# Designing a minibinder for a DUF2808 protein

The target is a DUF2808 domain-containing protein from Gloeobacterales, possibly a single domain of it.

Target sequence: MLKRWLGGIAVVGLLLVGSGHSATAQSGFCLFGCAKEPEYILNYKIENREHDYTSDRYYLWMRPENVAVKQIQILTDPAFDGRFDLKAIDVASRTSGATYAVESTEWDNDQRTVTIVLAKPIPAQEEIQLVFSQVLNPSTDGIYKLVARVLGTEANPIYRYVGTWSISIE

The starting binder has 74 residues: QRRFDPERDERRKRRFGRRMVRIVESVYGEDFSDEQKEIIYNYAKEFYDEMDEDDDNYAYVSEFFELLERKEQQ

Predicted complex (target, then binder):
Amino acid sequence: MLKRWLGGIAVVGLLLVGSGHSATAQSGFCLFGCAKEPEYILNYKIENREHDYTSDRYYLWMRPENVAVKQIQILTDPAFDGRFDLKAIDVASRTSGATYAVESTEWDNDQRTVTIVLAKPIPAQEEIQLVFSQVLNPSTDGIYKLVARVLGTEANPIYRYVGTWSISIE
Amino acid sequence: QRRFDPERDERRKRRFGRRMVRIVESVYGEDFSDEQKEIIYNYAKEFYDEMDEDDDNYAYVSEFFELLERKEQQ
């Protein structure tokens, strides 16, 4: 289900319009703009989603990576005035169904990041599920972007962008 | 039960439609015109009818963008 967006995210607007036949542009026209910034769209599920709700649960899914993953970082929207319970984070593979022990979690207030360190790396090619339980939702309805990055097991690794969840709080 | 209560299902469908319009605007970083919003909204309601009834809490954001891409190519 999610694989289609990997190819389109880099130049979605441009590829849909710029590479298409003139008839395609003519029939659908560039509804969403042709020069948009690339963004990888990630799927998710939220149990409640009401603003101010105090014990919500977010199921956040991440596309597979080509390397094993040892750390996951979530950059939180500055407008998200809720709170994540760092003790209530579970990590699993949607591909194999295996669960992965979390060695530690940290919140960096300056960077607004949650960092999840895994006890053992998640193998390559697995779709990752994060479950955040006991979430305090933000006080205002809106769309909040959570940006996913991962740190792989390659030599001299850097955090790599995986995608963005555009979560709706209502 | 959602299928046994058509009025509740219709309210959920309208809420889903409004949610998708807001998400699409957020992803593109644009304030769409009323006409563009109506197009997205109506596609979201069609998409809702294709979803599993138990998936009300599932955003389906990636799949909805795939639907929009297909609609633009038709």

The site includes strand residues such as the target's Y44, I46 and I143, and loop residues such as its L31, F32, E37 and R49. All structures and outcomes here are model predictions, untested by experiment. Each variant is made from, and compared with, the best design so far.

## 1. Position 22

Problem: What does R to Y at position 22, in the binder's first helix, do to predicted affinity?

Solution: It lowers it. R22 forms a salt bridge with the target's D141 and packs against its I143. Tyrosine lacks the charge for that bridge, a likely cost, though the variant cannot be placed reliably.

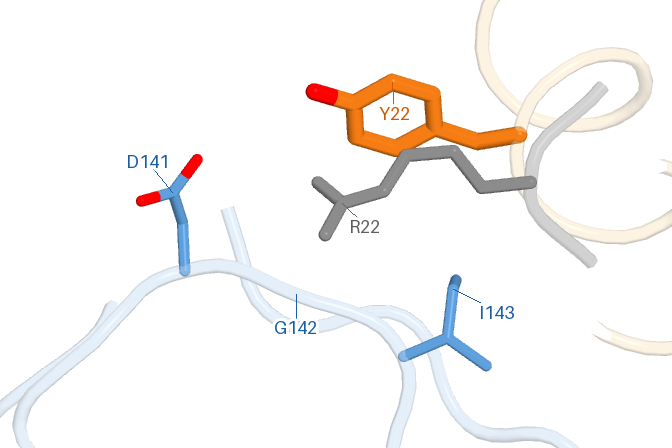
R to Y at position 22 near the target's D141 and I143, with the old side chain gray, the new one orange and target residues blue. These views use one predicted model apiece and draw its polar contacts as dashes; only those that persist from model to model count as bonds in the text.

## 2. Position 28

Problem: Does Y to D at position 28, in the first helix, tend to improve or spoil predicted binding?

Solution: It spoils it badly. Y28 rests against the target's F32 and K36. A short, charged aspartate probably cannot replace the ring's broad surface, but the model finds no trustworthy pose to confirm this.

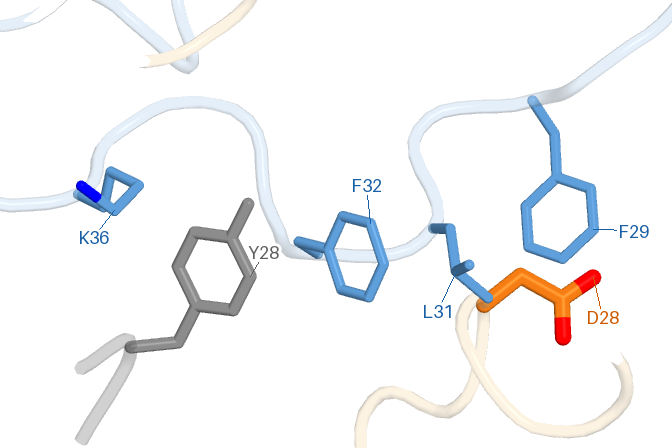
Y to D at position 28, laid onto the earlier pose, near the target's F32 and K36.

## 3. Position 60

Problem: Would Y to P at position 60, in the loop before the third helix, be a predicted gain or loss?

Solution: A gain, and it is kept. Both residues only graze the target's N43, but the binder shifts, forming salt bridges from its D55 and D56 to the target's K45 and R49, respectively. Proline restricts the backbone and may hold this loop in a useful shape.

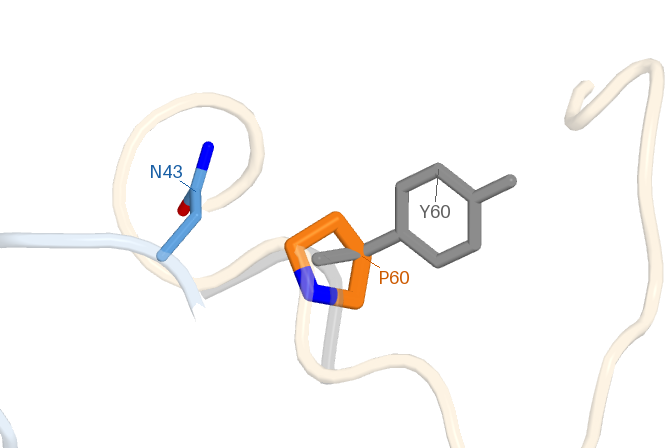
Y to P at position 60 beside the target's N43.

## 4. Position 73

Problem: What does Q to N at position 73, in the third helix, do to predicted affinity?

Solution: It leaves it about unchanged. Neither amide makes lasting contact with the target, so shortening the side chain seems immaterial. Q73 stays.

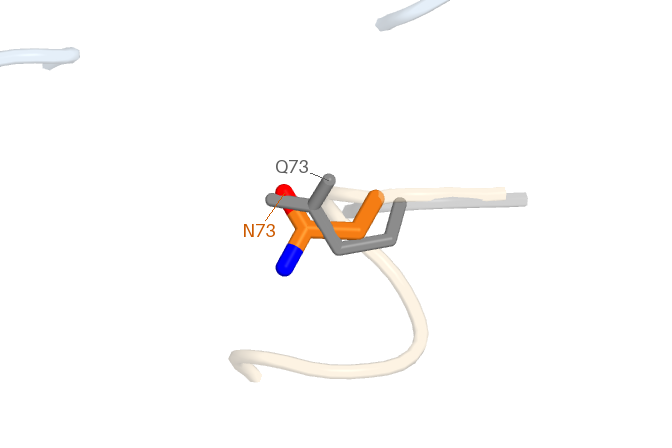
Q to N at position 73, with the old binder laid onto the new pose and no target residue close enough to draw.

## 5. Position 56

Problem: Does D to T at loop position 56 tend to improve or spoil modelled binding?

Solution: It tends to spoil it. Neutral threonine keeps the backbone hydrogen bond to the target's R49 but loses the salt bridge, which may contribute. The binder's E72 also leaves the target's C30, while its Y58 gains a hydrogen bond to the target's N43.

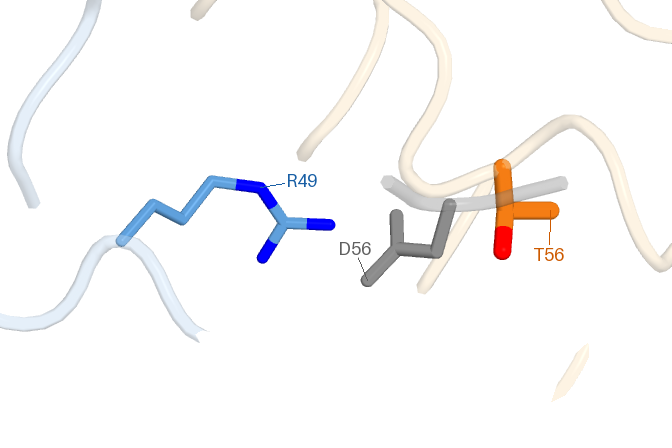
D to T at position 56 beside the target's R49.

## 6. Positions 32 and 68

Problem: Would F to M at loop position 32, with L to M at position 68 in the third helix, be a predicted gain or loss?

Solution: A loss. Both original side chains touch the target's own F32. M68 still does, but M32 has no stable contact. Losing the aromatic contact may matter, although neither substitution is tested alone.

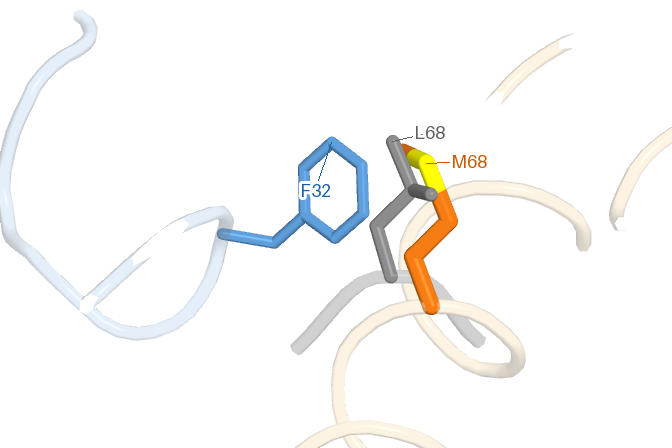
L to M at position 68 beside the target's F32.

## 7. Position 22

Problem: With P60 in place, what does R to Y at position 22 do to predicted affinity?

Solution: It lowers it. In a shifted pose, tyrosine still lies against the target's I143, but the salt bridge to its D141 is gone. This suggests that arginine's charge matters beyond its packing.

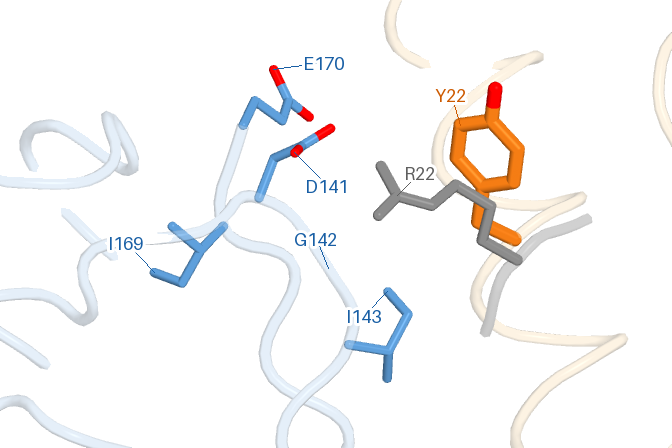
R to Y at position 22 near the target's D141, I143 and E170.

## 8. Position 59

Problem: Does A to M at loop position 59 tend to improve or spoil predicted binding?

Solution: It tends to improve it, and M59 is carried forward. Both residues pack against the target's Y44 and hydrogen-bond to it backbone to backbone. Longer, flexible methionine may cover the ring better. The gain comes despite the binder's D56 losing its bridge to the target's R49, so that bridge is not essential.

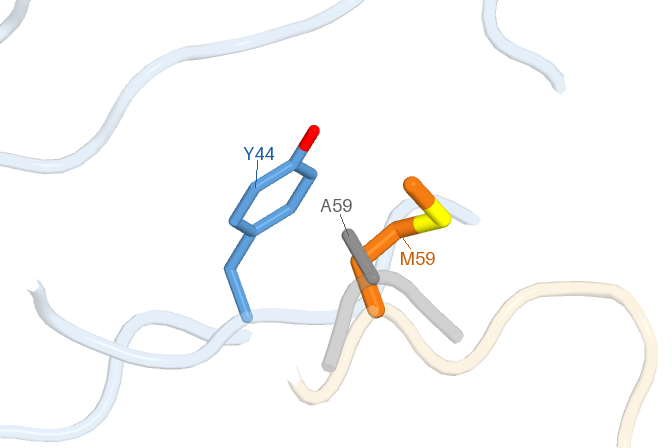
A to M at position 59 beside the target's Y44.

## 9. Position 73

Problem: With M59 in place, would Q to N at position 73 be a predicted gain or loss?

Solution: Neither one, so Q73 remains. The position still has no persistent target contact. The pose shifts and the binder's D56 regains its bridge to the target's R49, without evident benefit.

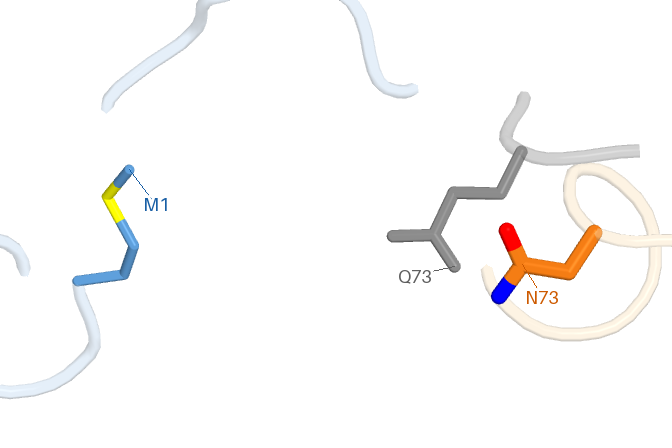
Q to N at position 73 with the target's M1.

## 10. Position 59

Problem: What does M to V at position 59 do to predicted affinity?

Solution: It lowers it sharply. Valine keeps both the backbone bond and the packing with the target's Y44, so local contacts do not explain the drop. Unlike alanine and methionine, it branches next to the backbone and may fit awkwardly. The binder shifts, and its Y28 leaves the target's K36.

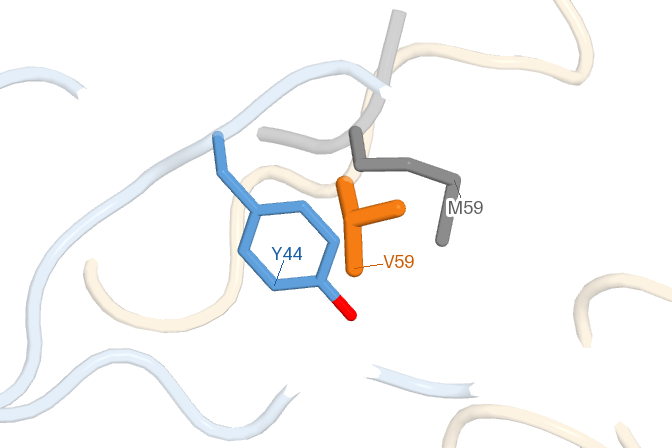
M to V at position 59 beside the target's Y44.

## 11. Position 36

Problem: Does Q to E at position 36, in the second helix, tend to improve or spoil modelled binding?

Solution: It seems to do neither. Q36 only brushes the target's L31, so little is apparently lost when glutamate makes no regular contact. Q36 stays.

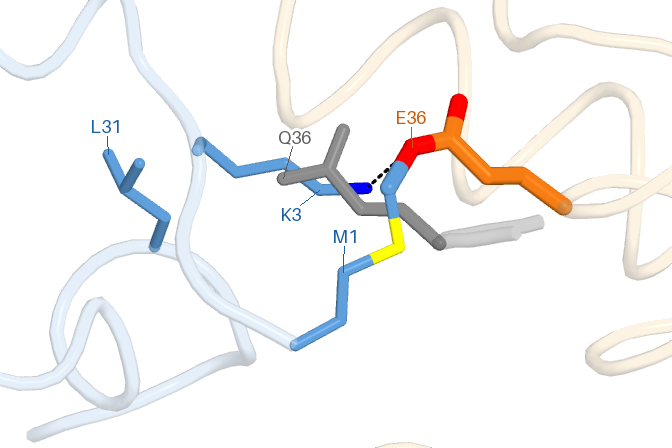
Q to E at position 36 with the target's M1, K3 and L31.

## 12. Positions 67 and 69

Problem: Would L to Y at position 67, with E to K at position 69, both in the third helix, be a predicted gain or loss?

Solution: A gain, and both are kept. Position 67 has no sustained target contact before or after. E69 has none either, but positively charged K69 forms a salt bridge with the target's E37. The binder also shifts, bringing its I40 against the target's L31. The bridge is a plausible contributor, but the substitutions cannot be credited separately.

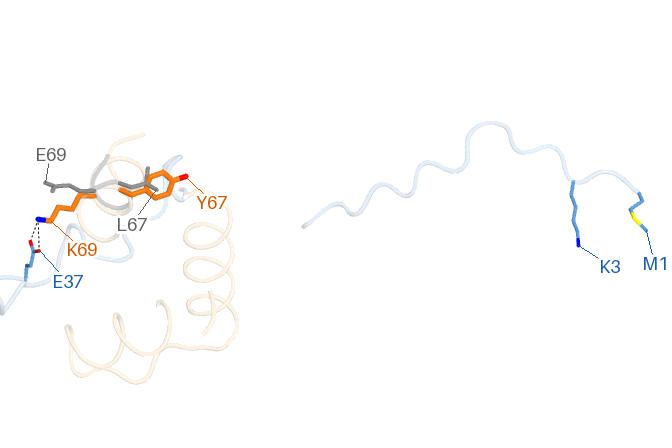
E to K at position 69 and L to Y at position 67, with the target's M1, K3 and E37.

## 13. Positions 19 and 28

Problem: What does R to I at position 19, with Y to E at position 28, both in the first helix, do to predicted affinity?

Solution: It lowers it. Isoleucine removes a like-charge encounter with the target's R49 but sacrifices the salt bridge to its E170. E28 only skims the target's F32 and G33, whereas tyrosine packs against its F32 and E37. The binder's V24 and F32 also lose hold of the target's F32. Either substitution could be responsible.

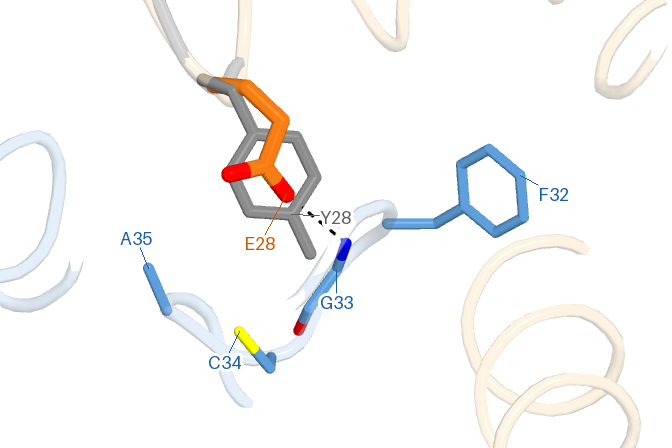
Y to E at position 28, with the old binder laid onto the new pose, near the target's F32 and G33.

## 14. Position 36

Problem: With Y67 and K69 in place, does Q to E at position 36 tend to improve or spoil predicted binding?

Solution: It seems to do neither, and is not adopted. Here both similarly shaped side chains rest on the target's L31, suggesting that charge matters little.

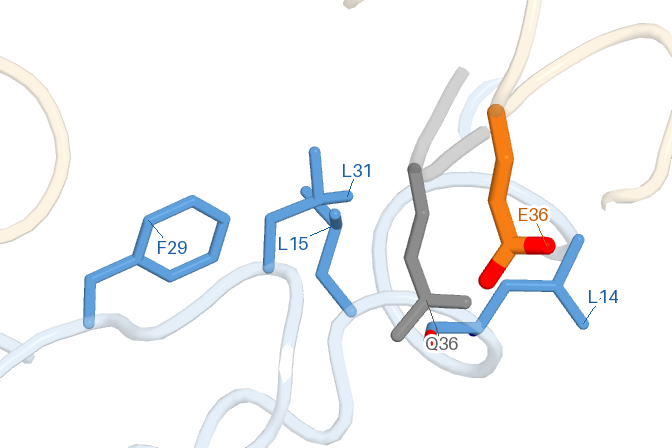
Q to E at position 36 near the target's F29 and L31.

## 15. Positions 28 and 32

Problem: Would Y to E at position 28, with F to Y at position 32, be a predicted gain or loss?

Solution: Neither one, and the pair is dropped. Both positions give up packing on the target's F32 for hydrogen bonds to its backbone, E28 at G33 and Y32 at L31. The binder shifts and its K69 bridge disappears. The new bonds may offset these losses, so an acid at position 28 is not always costly.

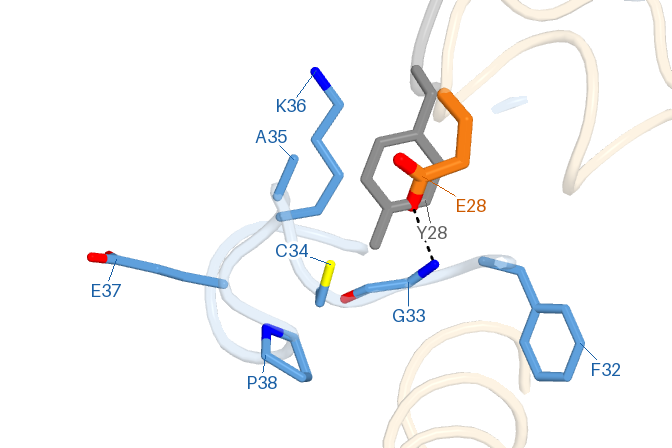
Y to E at position 28 near the target's F32, G33 and E37.

## 16. Positions 5 and 32

Problem: What does D to S at loop position 5, with F to Y at position 32, do to predicted affinity?

Solution: It leaves it about unchanged, and neither is kept. Position 5 makes no lasting target contact either way. Y32 trades the target's F32 for packing and a hydrogen bond to the backbone at its L31, perhaps balancing the K69 bridge, which is lost again.

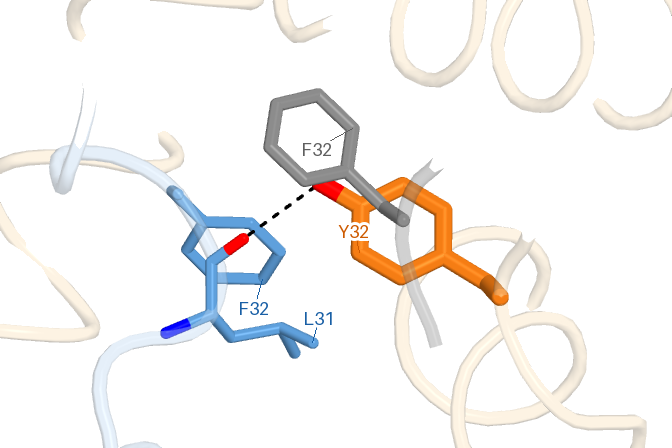
F to Y at position 32 beside the target's L31 and F32.

## What this target wants

The best design overall is variant 12, carrying M59, P60, Y67 and K69. It has a confidently modelled interface and is predicted to bind far better than the start.

Final sequence: QRRFDPERDERRKRRFGRRMVRIVESVYGEDFSDEQKEIIYNYAKEFYDEMDEDDDNYMPVSEFFEYLKRKEQQ

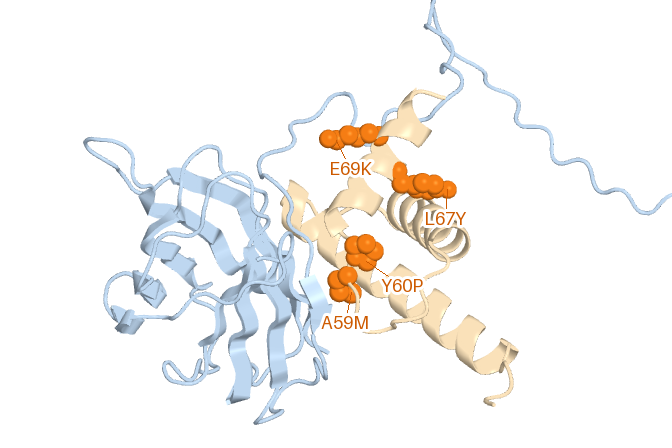
The final complex, with the target pale blue, the binder pale orange and side chains that differ from the start as orange spheres.

The predictions favor a binder loop that hydrogen-bonds to the target's strand backbone, through binder N57 at target I46 and binder M59 at target Y44. Methionine does best of the residues tried at position 59, proline helps at 60, and aspartate beats threonine at 56.

They also favor mostly nonpolar cover for the target's L31 and F32, supplied by the binder's V24, Y28, F32, I40 and L68, with tyrosine tolerated at 32. Opposite charges complete the interface: binder R22 meets target D141 and binder R19 meets target E170. Binder K69 meets target E37, though its benefit is seen only alongside Y67.

The predictions argue most strongly against aspartate at binder position 28 and valine at 59. They also disfavor tyrosine at 22, methionines at both 32 and 68, and I19 combined with E28. The conservative substitutions at 36 and 73 make little predicted difference.